Scientist: The target is an Arm DNA-binding domain-containing protein from Alistipes: MKRTTFSVVFFCKKTKLTKKGTAPIYARITTSGRSTEIYTQCRIEPEHWNQRLERCMLRDPVSTQINGILATYRTNILAAYG

The starting binder is a nanobody, numbered sequentially along its chain: QVQLQESGGGLVQAGGSLRLSCAASGRTSSTNVAGWFRQAPGTEREFVAAIIIIFGPTYYADSVKGRFTISIDKAKNTVYLQMNSLKPEDTAVYYCAAAEELYSSSWAKYWGQGTQVTVSS

Modelled complex:
Amino acid sequence: MKRTTFSVVFFCKKTKLTKKGTAPIYARITTSGRSTEIYTQCRIEPEHWNQRLERCMLRDPVSTQINGILATYRTNILAAYG
Amino acid sequence: QVQLQESGGGLVQAGGSLRLSCAASGRTSSTNVAGWFRQAPGTEREFVAAIIIIFGPTYYADSVKGRFTISIDKAKNTVYLQMNSLKPEDTAVYYCAAAEELYSSSWAKYWGQGTQVTVSS
């Protein structure tokens, strides 16, 4: 029985908000209590980020692209862990 | 100061394939996002595909998903668009685009000059 835990969480890092009003989206990867964060190369206004759903809530084309890119990140990270 | 140059466009029959190339030169180390857009006469430029260069995640417009594949050769600083099962509605000028980051409102910072793809029925 494995005792290893694994999670991937996307979050908007509000502590890095810029004057343009956007903050970077990071992926936090946690294994057995150890975490690393990678920058996704995506940014969003924090008021349009839903942390529970881990996605951009706007429906404009770029926000749709961001949500699609994040889904691909999750798939790739899970495949690498597996 | 990043320059993008597309190649590989041309005339192809419906159902055929083409591979577009986008060679990047200049200060490419700060460019982390690449993609393809296209524009048919009388329309707005539309998104086709994007890739996050370092980590490889991709995203495609619904109209090309399953038919087009974006890829990158980092050693050559070249981004590709493999276009299979081409349809007449794919006829457009195809533009390579690059950026430092994906923003919620706009991401493309650098653009190529475009390459014509014409798909005959």

Where does it sit?

Colleague: CDR2 lies against the target's helical face around I69, T72 and Y73, while CDR3 pairs backbone to backbone with the strand at Q41 to R43. Every structure and outcome here is computed, and none is measured. Each variant is compared with the reference, the best design so far.

Scientist: The binder's I52, in CDR2, rests against target Q41, I69 and Y73. If I52->T were built, would it be expected to outbind the starting design?

Colleague: Probably not; it would fall far short. The model finds no reliable placement for it. Threonine is smaller and more polar, so it likely covers this largely hydrophobic patch poorly.

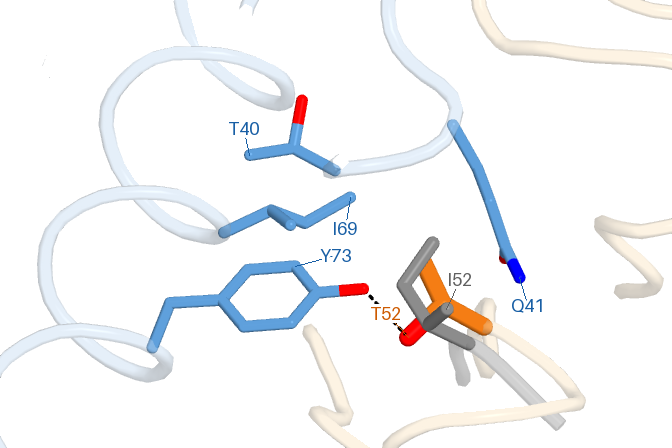
I52->T beside target Q41, I69 and Y73, with the old side chain gray, the new one orange and target residues blue. These views use one predicted model apiece and draw its polar contacts as dashes; a bond that most other predictions lack is treated as absent in the text.

Scientist: In CDR3, Y103 leans on target R43. Predicted gain, loss or no change from Y103->D?

Colleague: Gain, and this becomes the reference. Aspartate keeps the R43 contact, forms a salt bridge with target K20 and hydrogen-bonds to T22. A small acid plausibly suits this positively charged corner.

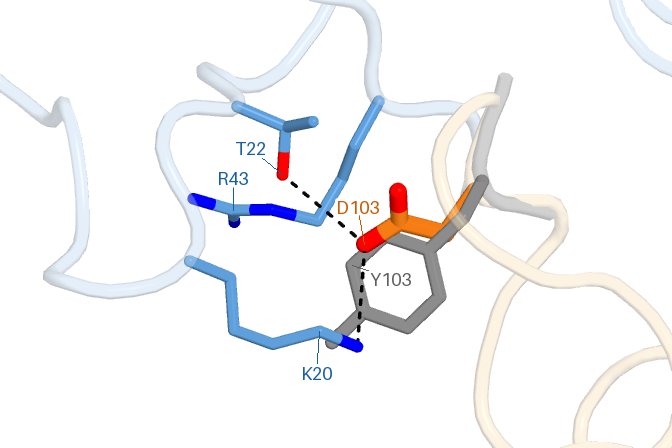
Y103->D with target K20, T22 and R43.

Scientist: CDR2's Y59 covers target Q65, G68 and I69. In CDR3, E101 hydrogen-bonds to Y39 and touches R43, and S105 grazes K20 and T22. Does Y59->L + E101->F + S105->G gain or lose predicted affinity?

Colleague: It loses affinity. L59 keeps the same neighbours, F101 meets Q41 and R43 without the Y39 bond, and G105 only skims D60 and V62. The binder's D103 also lets go of T22 and R43. Weakened polar contacts may explain it, but no mutation can be singled out.

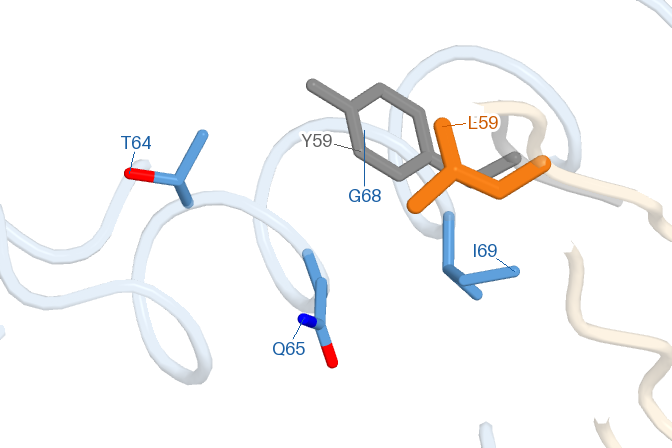
Y59->L with target T64, Q65, G68 and I69.

Scientist: CDR3's L102 bonds through its backbone to target Q41 and R43, and its side chain nestles among C42, I66 and I69. True or false: L102->N strengthens predicted binding.

Colleague: False; it gets much weaker, with no dependable docking. A polar amide is probably a poor substitute for leucine in that greasy hollow.

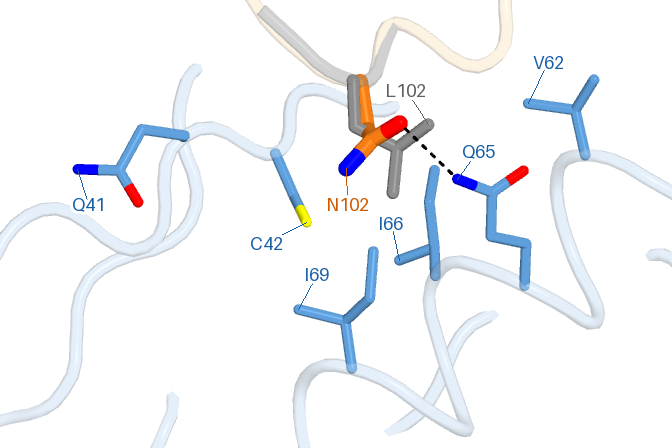
L102->N with target Q41, C42, I66 and I69.

Scientist: D103 engages target K20, T22 and R43. Rate D103->L in the model: helps, hurts or neutral?

Colleague: Hurts. Leucine touches only R43, giving up the salt bridge and hydrogen bond. Like the original tyrosine, it lacks the negative charge this corner seems to prefer.

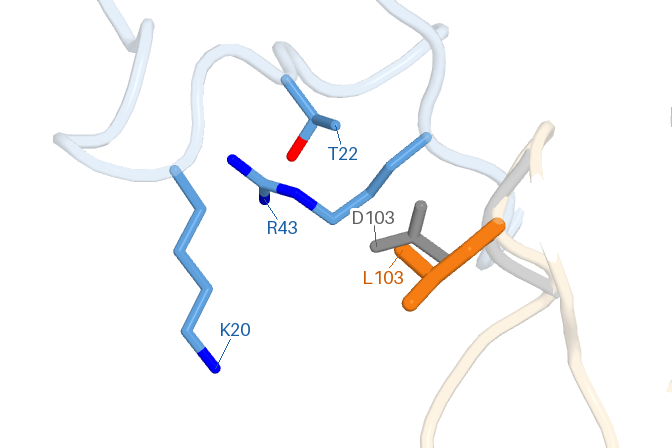
D103->L with target K20, T22 and R43.

Scientist: G56, in CDR2, has no lasting contact with the target. Does G56->N weaken or strengthen the predicted grip?

Colleague: Strengthens it, so it joins D103 in the reference. N56 makes a backbone hydrogen bond to target N76. The neighbouring F55 gains one too, and reaches target I38 and I77. Replacing a flexible glycine may settle the loop against the helix.

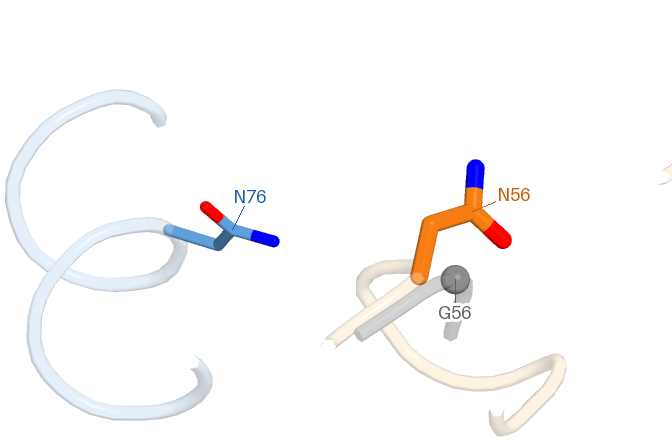
G56->N with target N76.

Scientist: I52 touches target Q41, I69 and Y73, L102 fills the hollow by C42, and D103 contacts T22 and R43. Would I52->L + L102->S + D103->S be expected to beat the reference?

Colleague: Probably not; it would fall far short, and no convincing complex emerges. Losing leucine's bulk and aspartate's charge while reshaping position 52 may be too much, though their shares can't be separated.

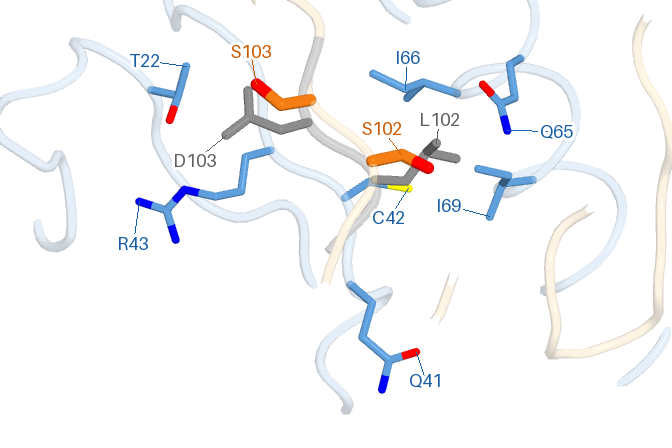
L102->S and D103->S with target T22, C42, R43, I66 and I69.

Scientist: CDR2's F55 sits among target I38, Y73, I77 and A80, its backbone bonded to N76. Predicted gain, loss or no change from F55->G?

Colleague: A large loss. Glycine merely brushes N76, and the binder's N56 loses its bond there too. The ring probably anchors the loop in this hydrophobic pocket.

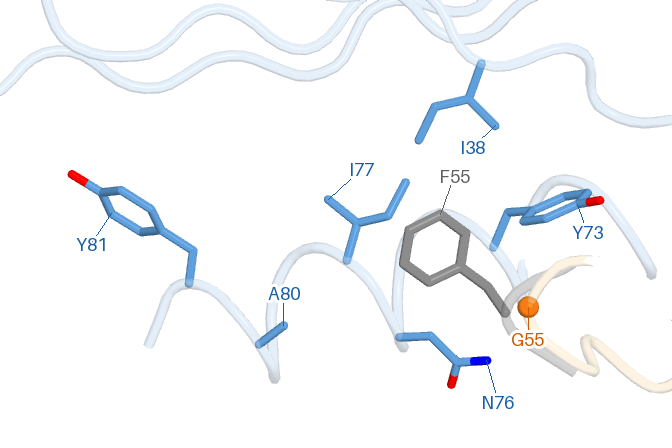
F55->G with target I38, Y73, N76, I77 and A80.

Scientist: From the same phenylalanine, does F55->W gain or lose predicted affinity?

Colleague: It loses affinity, though less than with glycine. Tryptophan keeps the same partners, but the binder's L102 slips off target I69. The larger ring may nudge the binder out of position.

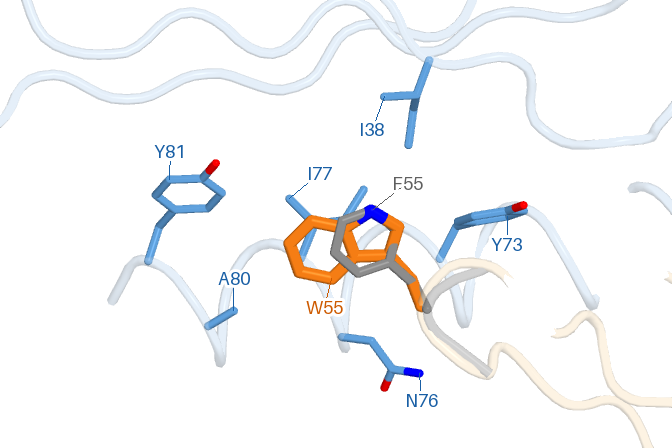
F55->W with target I38, Y73, N76, I77 and A80.

Scientist: Y59 lies over target Q65, G68 and I69. True or false: Y59->R strengthens predicted binding.

Colleague: False; it gets much weaker. Arginine touches the same residues, while the binder's I54 picks up Y73 and L102 loses I69. Those contacts hardly explain so large a drop. Perhaps a flat ring suits the surface over G68 better than a flexible, charged chain.

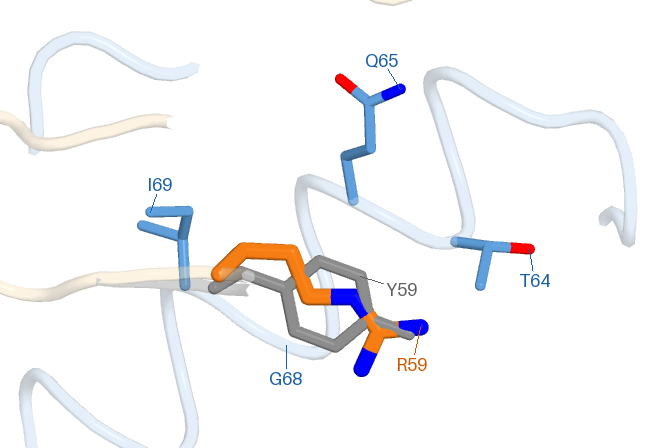
Y59->R with target T64, Q65, G68 and I69.

Scientist: CDR3's W107 touches target V62 and hydrogen-bonds to Q65. Rate W107->F in the model: helps, hurts or neutral?

Colleague: Hurts. Phenylalanine holds no stable contact, and L102 trades target I69 for Q65. Tryptophan's reach and ring NH probably both count here.

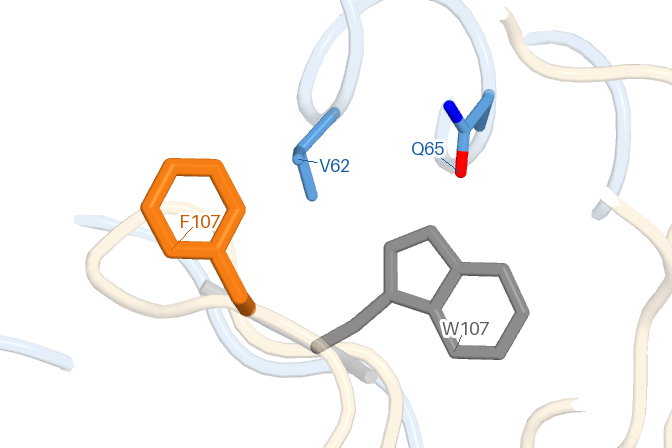
W107->F with target V62 and Q65.

Scientist: In CDR2, A50 grazes target I69, and I54 grazes I38, Q41 and Y73. CDR3's S104 bonds to the backbones of R43 and E45 and touches I44. Does A50->V + I54->F + S104->R weaken or strengthen the predicted grip?

Colleague: Strengthens it, and all three enter the reference. V50 settles against I69 and F54 against Q41. R104 keeps the R43 pairing, reaches L58 and forms salt bridges with E45 and D60. Closer fit and complementary charge could each contribute, but this variant can't distinguish them.

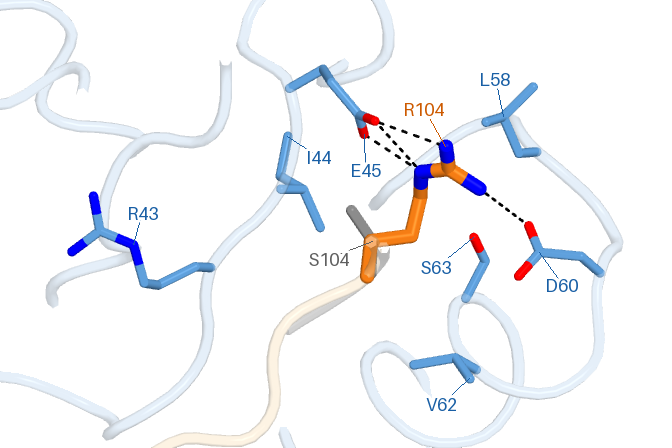
S104->R with target R43, I44, E45, L58 and D60.

Scientist: CDR1's N32 hydrogen-bonds to target Q41, CDR2's P57 rests on I69, T72 and Y73, and L102 occupies its hollow. Would N32->R + P57->F + L102->Y be expected to beat the reference?

Colleague: Probably not; it would fall far short. R32 loses the hydrogen bond, F57 shifts from I69 toward N76, and Y102 adds V62 and a bond to Q65. Meanwhile, the binder's F55 loses N76 bonding and I77 contact. The added bulk may collectively pry CDR2 loose.

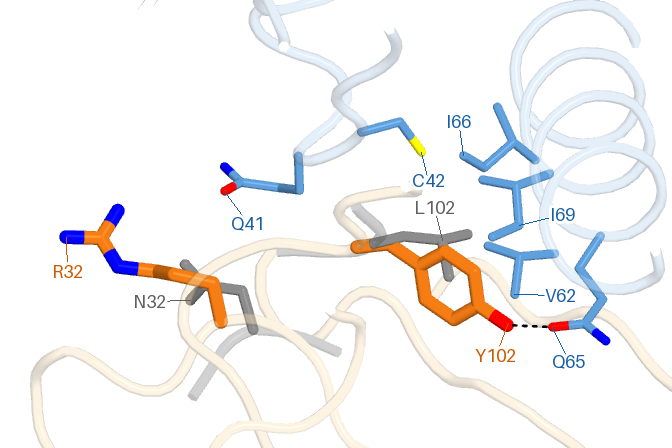
L102->Y and N32->R with target Q41, C42, V62, Q65, I66 and I69.

Scientist: I52 meets target Q41, I69 and Y73, CDR2's T58 bonds through its backbone to T72, and D103 holds T22 and now salt-bridges R43. Predicted gain, loss or no change from I52->W + T58->Q + D103->E?

Colleague: A large loss, with no trustworthy binding arrangement. Tryptophan could crowd position 52, but the other mutations may also be responsible.

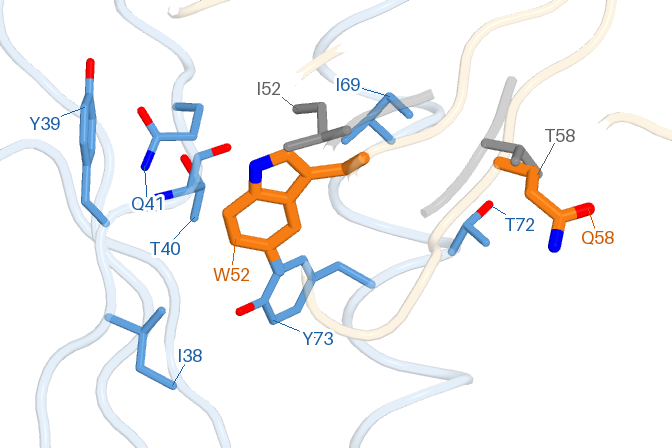
I52->W and T58->Q with target Q41, I69, T72 and Y73.

Scientist: V50 touches target I69, P57 lies along the helix, and E101 bonds to Y39 and salt-bridges R43. Does V50->F + P57->R + E101->S gain or lose predicted affinity?

Colleague: It loses a great deal. F50 finds no lasting partner, R57 holds only T72, with a hydrogen bond, and S101 touches just Q41. The binder's N32, I52 and F55 shed contacts too, suggesting that the combination shifts the whole nanobody.

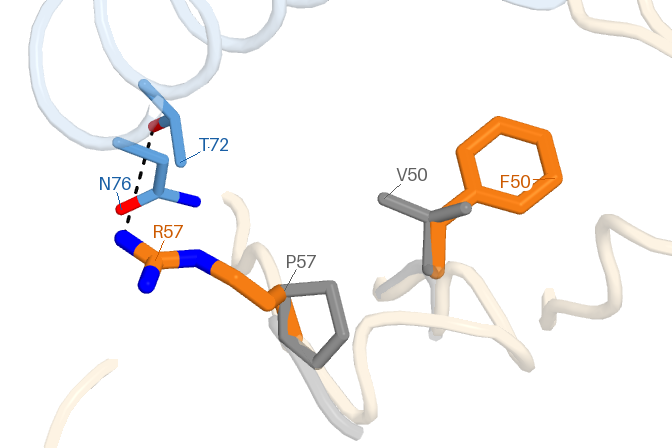
P57->R and V50->F with target T72 and N76, the old binder overlaid on the new pose.

Scientist: F54 touches target Q41, N56 bonds to N76, and L102 sits against C42, I66 and I69. True or false: F54->L + N56->D + L102->N strengthens predicted binding.

Colleague: False; it gets weaker. L54 makes only glancing contacts, and both D56 and F55 lose their N76 bonds. This time N102 docks, keeping the strand pairing and bonding to Q65, but it leaves I66 and I69. That fits a preference for leucine, although the mutations share the blame.

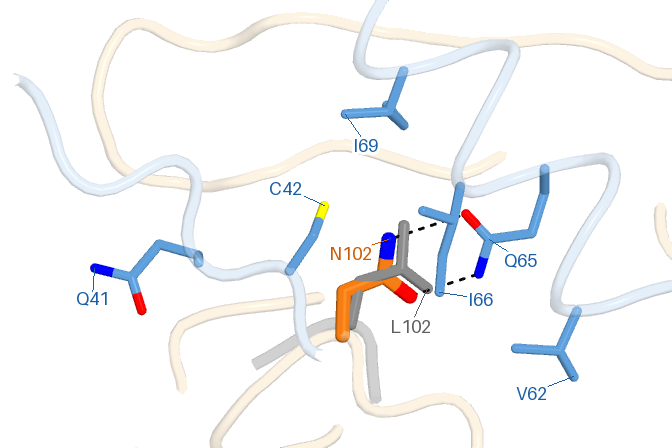
L102->N with target Q41, C42, Q65, I66 and I69.

Scientist: F54's one partner is target Q41. Rate F54->G in the model: helps, hurts or neutral?

Colleague: Neutral, so the reference stays. Glycine makes no regular contact, and the binder's N32 loses its Q41 hydrogen bond. Apparently neither that ring nor that bond contributes much here.

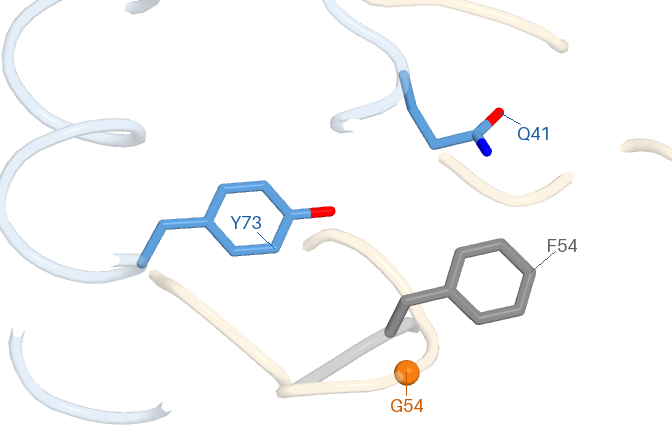
F54->G with target Q41 and Y73.

Scientist: R104 pairs with target R43, touches I44 and L58, and salt-bridges E45 and D60. Does R104->L weaken or strengthen the predicted grip?

Colleague: Neither; it is essentially unchanged, and R104 stays. Leucine lies against target K20 and T22 instead. Either those contacts compensate or the salt bridges add little, so the earlier triple's gain can't simply be credited to arginine.

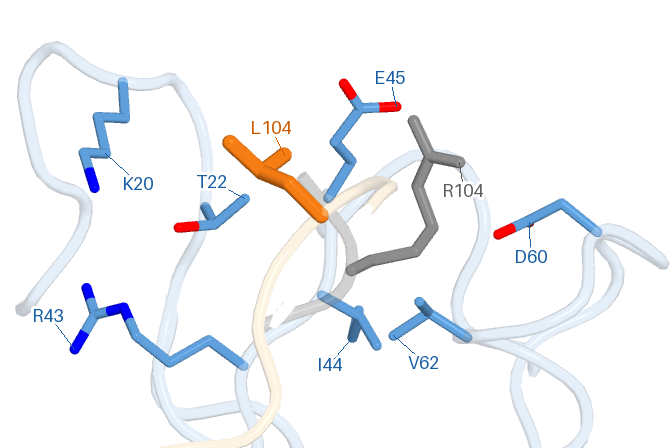
R104->L with target K20, T22, R43, E45 and D60.

Scientist: Which design is best overall?

Colleague: The one carrying A50->V + I54->F + G56->N + Y103->D + S104->R. It has a confidently modelled interface and is predicted to bind far better than the start: QVQLQESGGGLVQAGGSLRLSCAASGRTSSTNVAGWFRQAPGTEREFVAVIIIFFNPTYYADSVKGRFTISIDKAKNTVYLQMNSLKPEDTAVYYCAAAEELDRSSWAKYWGQGTQVTVSS

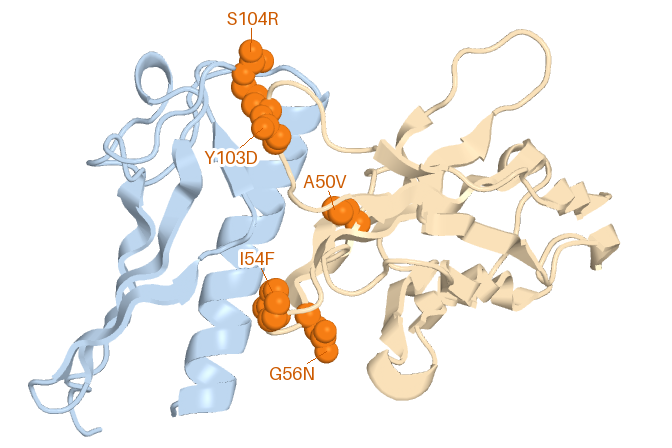
The final complex, with the target pale blue, the binder pale orange and side chains that differ from the start as orange spheres.

Scientist: So what does this target want from a binder?

Colleague: The predictions favor well-fitted hydrophobic side chains at the binder's core positions: I52 against target I69 and Y73, F55 in the pocket by I38 and I77, and L102 beside C42 and I66, with its backbone paired to the strand. Around them, they favor Y59 over the helix, W107 at Q65, asparagine at 56 near N76, and aspartate at 103 by T22 and R43. Positions 54 and 104 look tolerant, while V50 and E101 are retained without being tested alone.

They argue against small polar residues at 52 or 102, glycine or tryptophan at 55, arginine at 59, and a smaller ring at 107. New contacts seem worth little if they unseat those hydrophobic anchors.